The target is an ABM domain-containing protein from Alphaproteobacteria.

Target sequence: MIARIWRAAAARDKAALYQHHFATRVVPHLEAIDGFSGASLLRREVEGGTEVLALTLWQGLDSIRAFTGPDPDKAVVDPEAQAMLTAFDATAANYEVVVDIRQNVRGAVAAPQVERST

Starting minibinder sequence: SPRKMRAAAKASAAFVDLMSELQRLADKDGFDPDKGFDAGYDALYFADQNQPDKARATIEKKVVPKVKDDGDKKELRRKLEKLIAAQALANQ

The two are predicted to dock like this:
Amino acid sequence: MIARIWRAAAARDKAALYQHHFATRVVPHLEAIDGFSGASLLRREVEGGTEVLALTLWQGLDSIRAFTGPDPDKAVVDPEAQAMLTAFDATAANYEVVVDIRQNVRGAVAAPQVERST
Amino acid sequence: SPRKMRAAAKASAAFVDLMSELQRLADKDGFDPDKGFDAGYDALYFADQNQPDKARATIEKKVVPKVKDDGDKKELRRKLEKLIAAQALANQ
Repeated sequence: MIARIWRAAAARDKAALYQHHFATRVVPHLEAIDGFSGASLLRREVEGGTEVLALTLWQGLDSIRAFTGPDPDKAVVDPEAQAMLTAFDATAANYEVVVDIRQNVRGAVAAPQVERST
Repeated sequence: SPRKMRAAAKASAAFVDLMSELQRLADKDGFDPDKGFDAGYDALYFADQNQPDKARATIEKKVVPKVKDDGDKKELRRKLEKLIAAQALANQ
């Protein structure tokens, strides 16, 4: 399993718009690709705006190449996302997942979910 | 082509400007911002399909009734027309 990490920045007043765009436009396209296994969008407030990390999970680099083409390190950023963001990385980092443990929080909104024994 | 690339960039900028206005109005007038965003994506779809009357109808039906100030309605319509025009040019 590969974790793919991509970094971008948005103005604070556009972060909610980008979150909506990621959830409703980006994720559905990824879900159609064989070997896509999950997505999380992470955010933190920094000086000058909101930093975001897109963390996506993939079965392997071949699954990522179905998304990126031949270079799995190349960022894929649609024109609407580019217009919402103040900056974004031209590349994404691909990491081998060597430990992967997730739990649902009882009585709260849970996403993404990974089935596991406890 | 450079002209086509500039037209696409203007259409994307007009879309984000519309979406930012929908978010501002949702905060100001107390409606669900996700409903505003969904209407904005529908308007983009219809503008891209060269169906500007359907793009207008989407905003008039789903958003304008939730907007309290007439000046805000006018500004929202102006931003929508900017998107429609930019998208029509990008599609040439």

Every structure and binding outcome described here is a computational prediction, not a measurement.

## Variant 1: A13→Y and V16→Q

With A13→Y and V16→Q in binder helix 1, the modelled interaction gets much weaker than that of the starting design. Binder A13 only grazes target A83, whereas V16 nestles against target K14, A83 and M84. Polar glutamine probably suits this largely nonpolar patch badly, although the bulky tyrosine may share the blame. The variant cannot be placed reliably on the target, so its contacts are unknown.

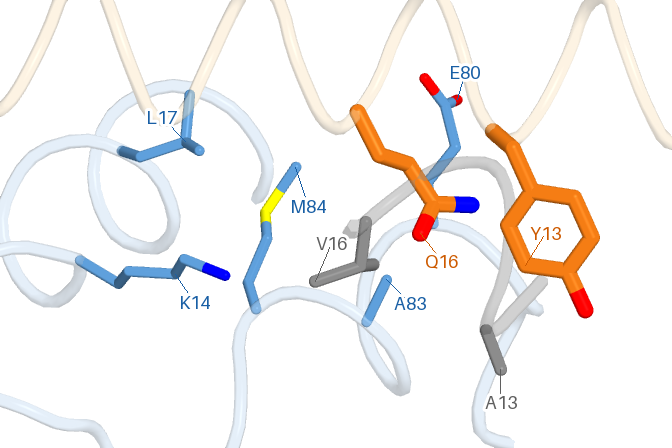
Binder V16→Q and A13→Y near target K14, A83 and M84, with old side chains in gray, new ones in orange and target residues in blue. In every panel, a dashed line is a polar contact in that particular model; the text goes by what most predictions agree on, which may be fewer bonds.

## Variant 2: D34→I and Y41→E

In binder helix 2, D34→I and Y41→E together are predicted to impair binding. Originally, D34 hydrogen-bonds to target H20, while Y41 lies against target H20 and R25 and hydrogen-bonds to H21. No dependable complex emerges for the variant, but isoleucine has no hydrogen-bonding side chain and glutamate lacks a broad ring, so either loss could matter.

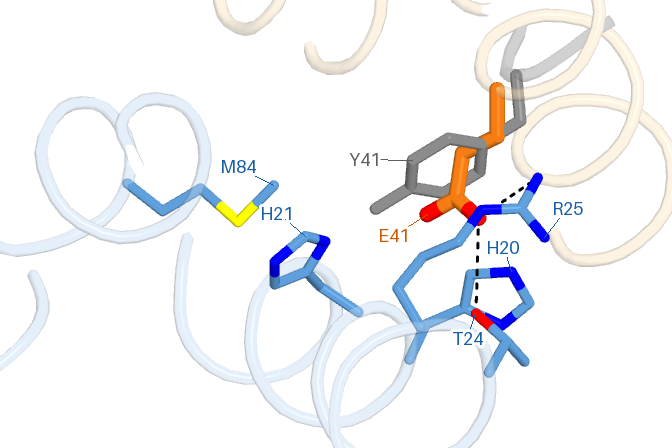
Binder Y41→E beside target H20, H21 and R25.

## Variant 3: D34→L and F37→I

Combining D34→L with F37→I gives a poorer predicted binder. Both original helix 2 residues touch target H20, and F37 also reaches target L17. The new arrangement is uncertain, but leucine cannot keep the aspartate's hydrogen bond, and the smaller isoleucine may not span the surface that phenylalanine covers.

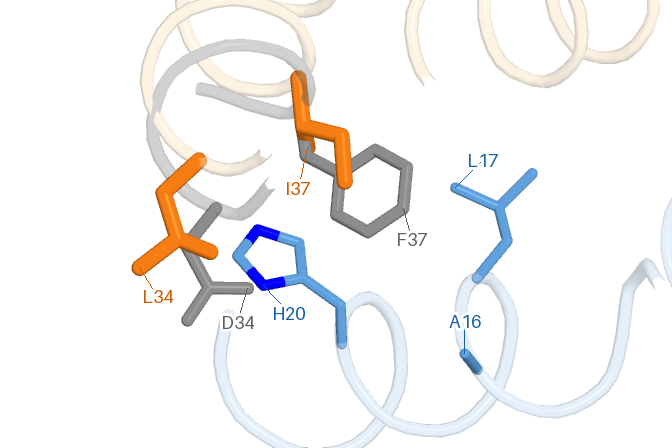
Binder F37→I and D34→L with target A16, L17 and H20.

## Variant 4: F37→W and Y41→F

The aromatic exchanges F37→W and Y41→F leave the design less likely to bind, by the model, and without a well-defined position on the target. Tryptophan may be too large for the spot beside target L17 and H20, while phenylalanine lacks the hydroxyl that Y41 can offer target H21. Keeping a ring does not necessarily preserve fit or hydrogen bonding.

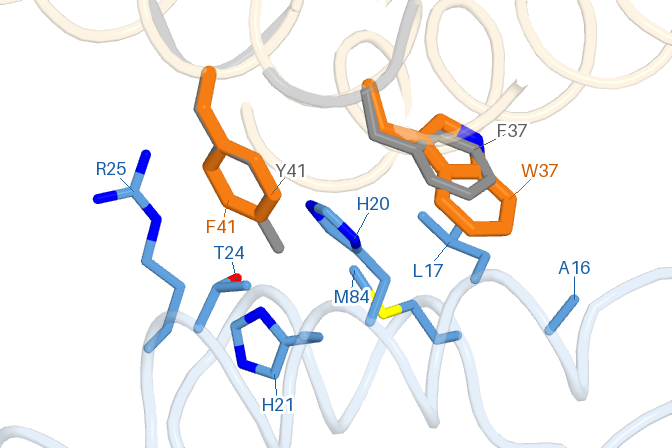
Binder Y41→F and F37→W, superimposed on the earlier design's pose, near target L17, H20, H21 and R25.

## Variant 5: S12→V

The helix 1 substitution S12→V is predicted to be tolerated, with essentially no change in binding. Serine skims target P79, E80 and A83, and valine settles against the P79 ring. This nonpolar contact brings no clear net benefit, so the starting sequence remains the best design so far.

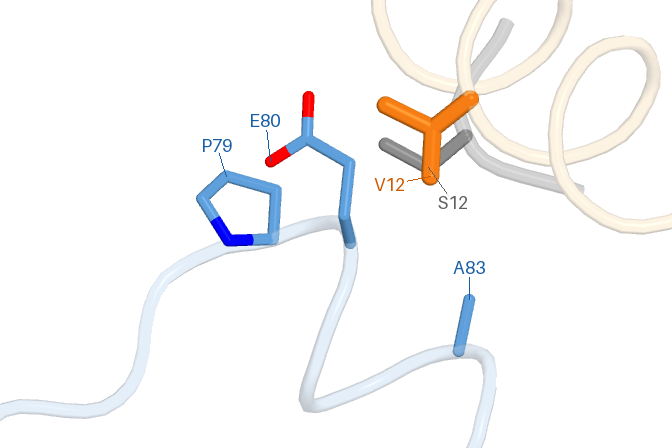
Binder S12→V next to target P79, E80 and A83.

## Variant 6: V16→D and S20→W

Together, V16→D and S20→W are predicted to be severely damaging. The model finds no trustworthy placement. Aspartate would bring a charge to where valine meets target A83 and M84, and tryptophan would add bulk where serine just reaches target K14 and L17. Taken with variant 1, this suggests that binder position 16 prefers a nonpolar residue, although neither variant isolates it.

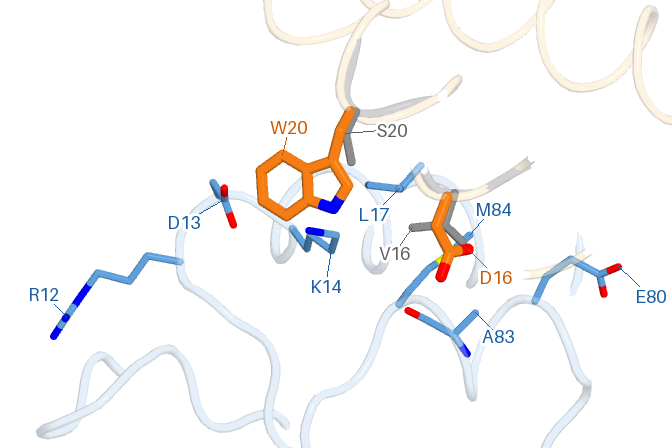
Binder V16→D and S20→W, overlaid on the earlier design's pose, with target K14, L17, A83 and M84.

## Variant 7: F15→I and Q23→M

After F15→I and Q23→M in helix 1, the modelled interaction gets weaker. In the starting design, F15 rests against target E80, and Q23 hydrogen-bonds to the backbone of target D13. The new contacts cannot be assigned, but methionine lacks the amide for that bond, and isoleucine may cover the glutamate less well than a flat ring does.

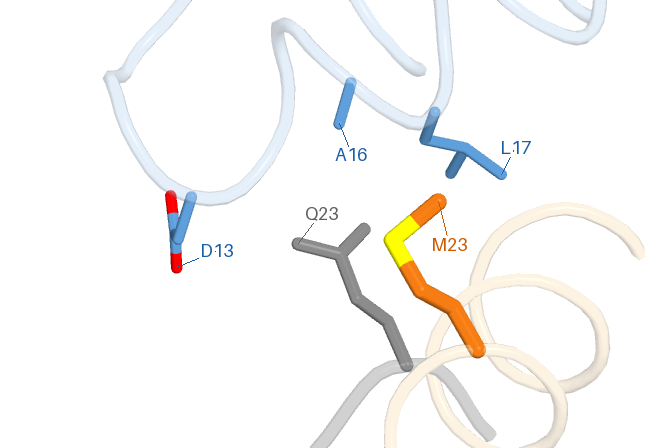
Binder Q23→M near target D13, A16 and L17.

## Variant 8: Q23→W and F37→H

Pairing Q23→W with F37→H is predicted to impair binding, and leaves the bound geometry unresolved. Tryptophan may be unable to reproduce glutamine's hydrogen bond to the target D13 backbone. Histidine, smaller and more polar than phenylalanine, is plausibly an inferior partner for target L17.

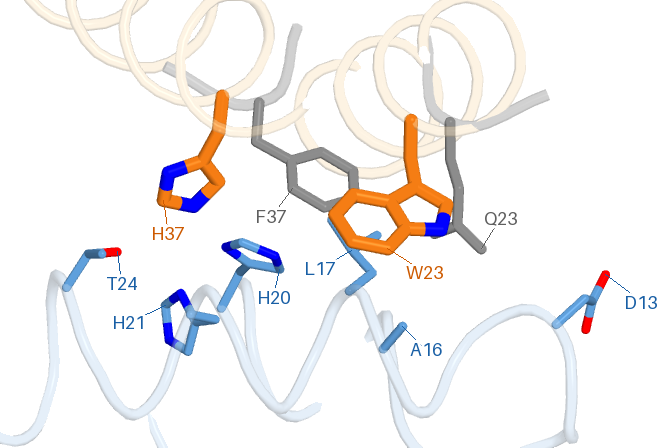
Binder F37→H and Q23→W with target D13, L17 and H20.

## Variant 9: S12→A and A13→M

The adjacent substitutions S12→A and A13→M yield a better predicted binder. A12 sits against target P79, which serine only brushed, while M13 has just the same marginal contact with target A83 as its predecessor. Alanine's nonpolar methyl and greater helix propensity may explain the gain, but valine also reached P79 without benefit, and methionine may contribute. Both substitutions are carried forward.

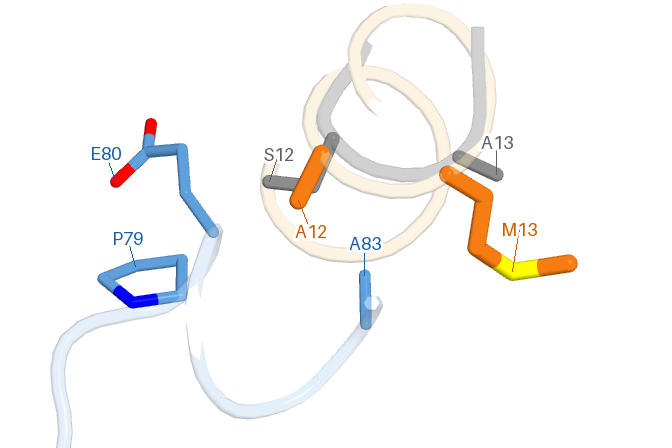
Binder S12→A and A13→M beside target P79, E80 and A83.

## Variant 10: M19→F

With M19→F alone, the design is far less likely to bind, by the model, than the best design so far. Binder M19, in helix 1, presses against target L17. Phenylalanine is also hydrophobic, so shape is the likelier problem: a rigid ring may not fit where a flexible chain does. There is no reliable complex to confirm this.

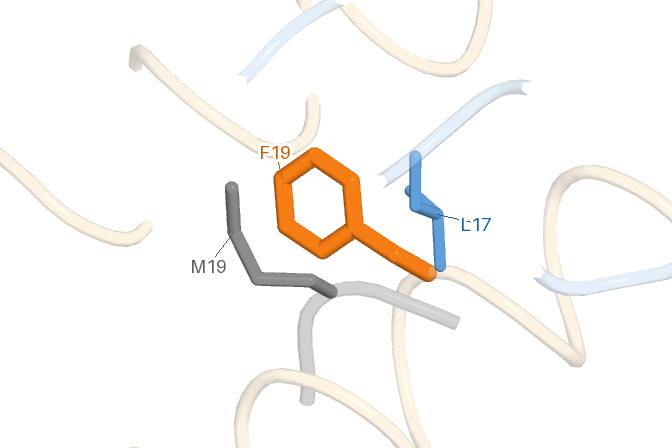
Binder M19→F next to target L17.

## Variant 11: F15→L and F37→V

Introducing F15→L and F37→V is predicted to impair binding greatly. The original rings lie on different binder helices, F15 against target E80 and F37 against target L17 and H20. Shrinking both probably removes support from the two helices at once, consistent with the model's failure to settle on a binding mode.

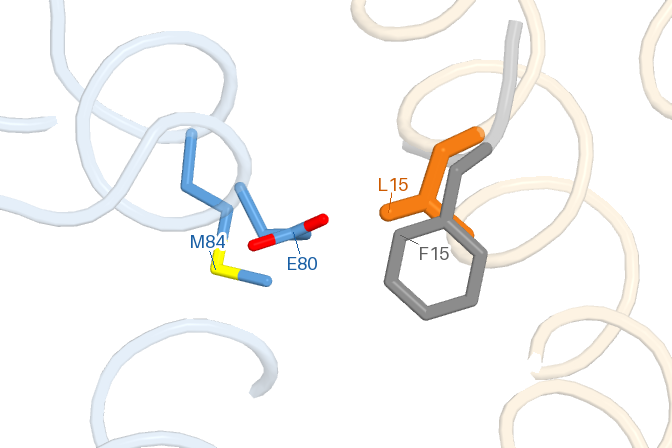
Binder F15→L, placed on the earlier design's pose, near target E80 and M84.

## Variant 12: Y45→D

When helix 2 receives Y45→D, the modelled interaction gets much stronger. Tyrosine has no persistent target contact here, whereas aspartate forms a salt bridge with target R25. Elsewhere, binder Y41 now also leans on target H21, and binder D34 loses its hydrogen bond to target H20. Giving the positive arginine a negative partner appears to far outweigh that loss, and D45 is kept.

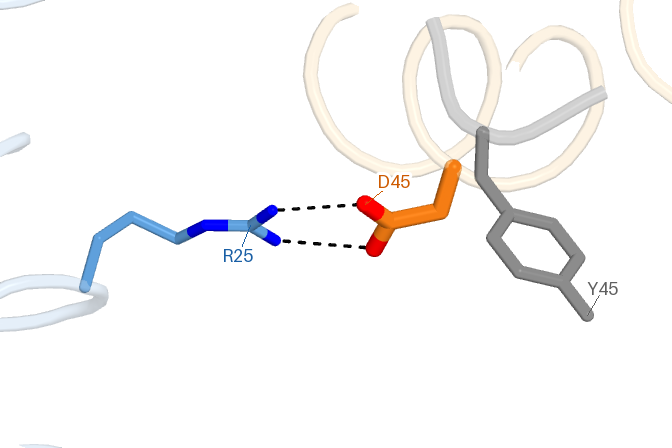
Binder Y45→D with target R25.

## Variant 13: M13→A and D48→K

The reversion M13→A, together with D48→K in helix 2, is predicted to be advantageous. Binder position 13 still only grazes target A83. At position 48, aspartate has no lasting target partner, but the longer, positive lysine forms a salt bridge with target E80. That pairing is the more plausible source of the gain, although it is not tested alone. Both substitutions enter the best design so far.

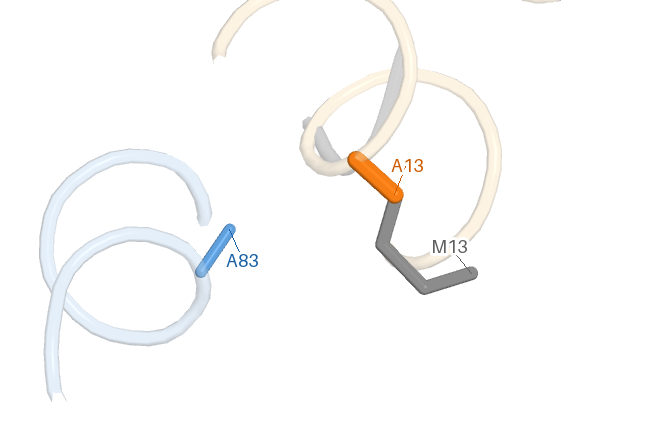
Binder M13→A beside target A83.

## Variant 14: D34→E and D45→L

Making D34→E and D45→L produces a poorer predicted binder. E34 stays against target H20 and adds a hydrogen bond to it, but L45 gives up the salt bridge with target R25 and finds no stable contact in exchange. The lost charge pair probably dominates, in agreement with variant 12. Both aspartates stay.

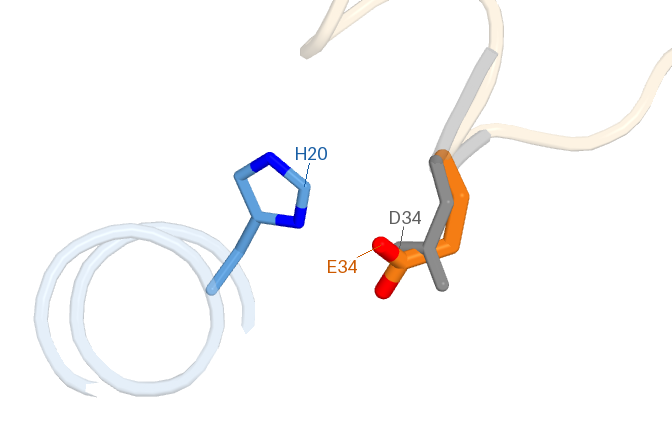
Binder D34→E next to target H20.

## Variant 15: A13→E

With A13→E, the modelled interaction is about unchanged. Glutamate, like alanine and methionine before it, makes only glancing contact with target A83. This binder position seems to lie at the rim of the interface, where a charge can remain in water. A13 is retained.

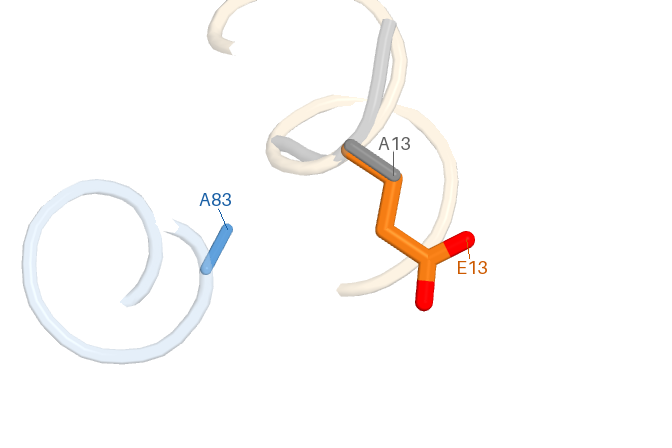
Binder A13→E near target A83.

## Variant 16: T58→H

In binder helix 3, T58→H is predicted to be tolerated, with no clear gain or loss. Neither threonine nor histidine contacts the target consistently, which fits the neutral result. The substitution is not carried forward.

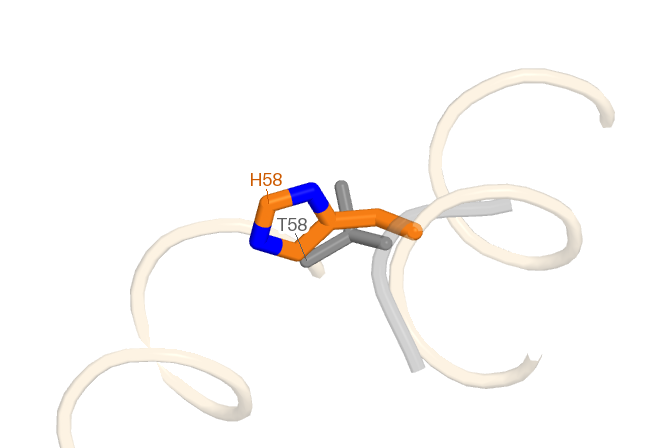
Binder T58→H, with no target residue near enough to be shown.

## Variant 17: Y41→R

The single substitution Y41→R is predicted to be damaging. Tyrosine lies against target H20, H21 and R25 and hydrogen-bonds to H21. Arginine keeps only the R25 contact, which brings like charges together. Binder Q23 regains its hydrogen bond to the target D13 backbone, and F37 reaches target A16, but these apparently cannot offset the repulsion and the lost histidine contacts. Y41 stays.

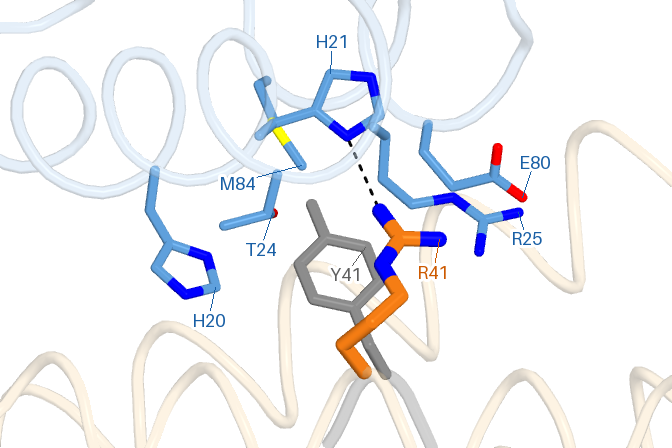
Binder Y41→R among target H20, H21 and R25.

## Variant 18: A8→I and P33→L

A8→I in helix 1 and P33→L in helix 2 are together predicted to improve binding. Isoleucine reaches the nonpolar ring of target P79, where alanine had no regular contact, and binder Q23 recovers its hydrogen bond to the target D13 backbone. Position 33 has no sustained target contact before or after, though removing proline could affect the binder's own helix. The two effects cannot be separated, and both substitutions are kept.

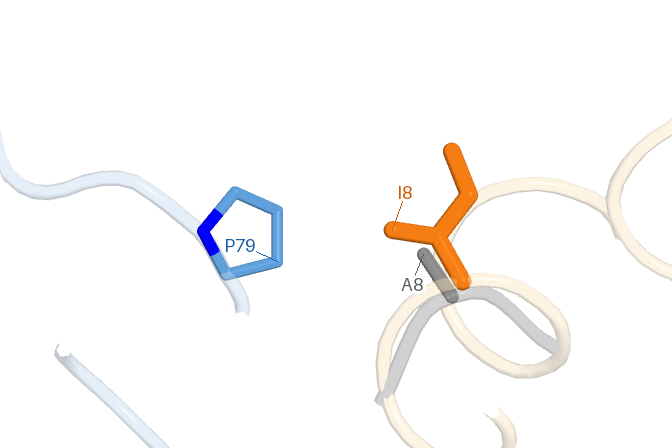
Binder A8→I with target P79.

## Variant 19: F37→L and L44→K

With F37→L and L44→K in helix 2, the design is less likely to bind, by the model. L37 still touches target L17 and H20, and binder Q23 gains contact with L17. K44 lies along target E80, as leucine did, and adds a salt bridge to it, but binder K48 loses its own bridge to E80. One charge pair thus seems merely to replace another, while the smaller residue at 37 may fill its space less well. Neither substitution is adopted.

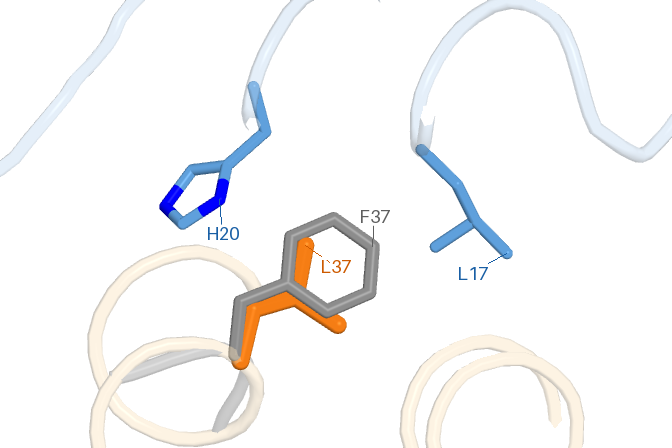
Binder F37→L near target L17 and H20, with the old binder superimposed on the new pose.

## The resulting design

The best design overall is variant 18, a far better predicted binder than the start. It carries A8→I, S12→A, P33→L, Y45→D and D48→K, and its interface is modelled with confidence.

Final sequence: SPRKMRAIAKAAAAFVDLMSELQRLADKDGFDLDKGFDAGYDALDFAKQNQPDKARATIEKKVVPKVKDDGDKKELRRKLEKLIAAQALANQ

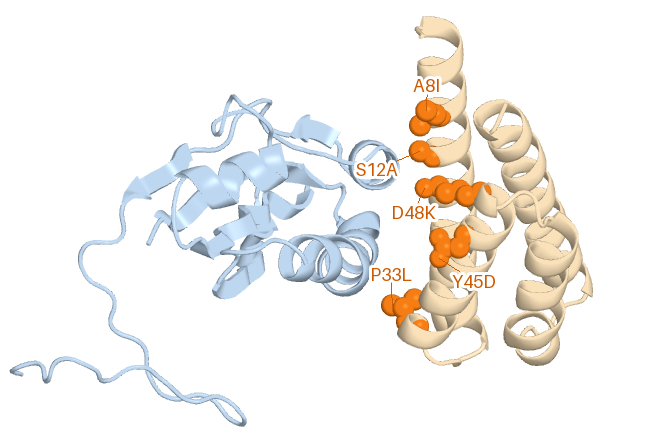
The whole final complex, with the target in pale blue, the binder in pale orange and side chains that differ from the start as orange spheres.

## What this target wants from a binder

The predictions favor a nonpolar face on binder helix 1, with I8 and A12 against target P79, F15 against target E80, V16 against target K14, A83 and M84, and a flexible M19 against target L17. Polar residues finish this face: binder S20 hydrogen-bonds to target K14, and Q23 to the backbone of target D13.

On helix 2, they favor phenylalanine at 37, against target L17 and H20, and tyrosine at 41, against target H20, H21 and R25. Binder D34 and D38 hydrogen-bond to target H20, and L44 rests on target E80. Complementary charges extend the interface, with binder K48 pairing with target E80 and binder D45 with target R25. The aspartate at 45 gives the clearest predicted gain from a single substitution.

The predictions argue directly against phenylalanine at binder position 19 and arginine at 41. Less directly, because the evidence comes from paired substitutions, they disfavor polar or charged residues at 16, replacing the phenylalanines at 15 and 37, and a lysine at 44 that competes for target E80. Binder positions 13 and 58 appear more permissive, accepting glutamate and histidine, respectively, with little change in predicted binding.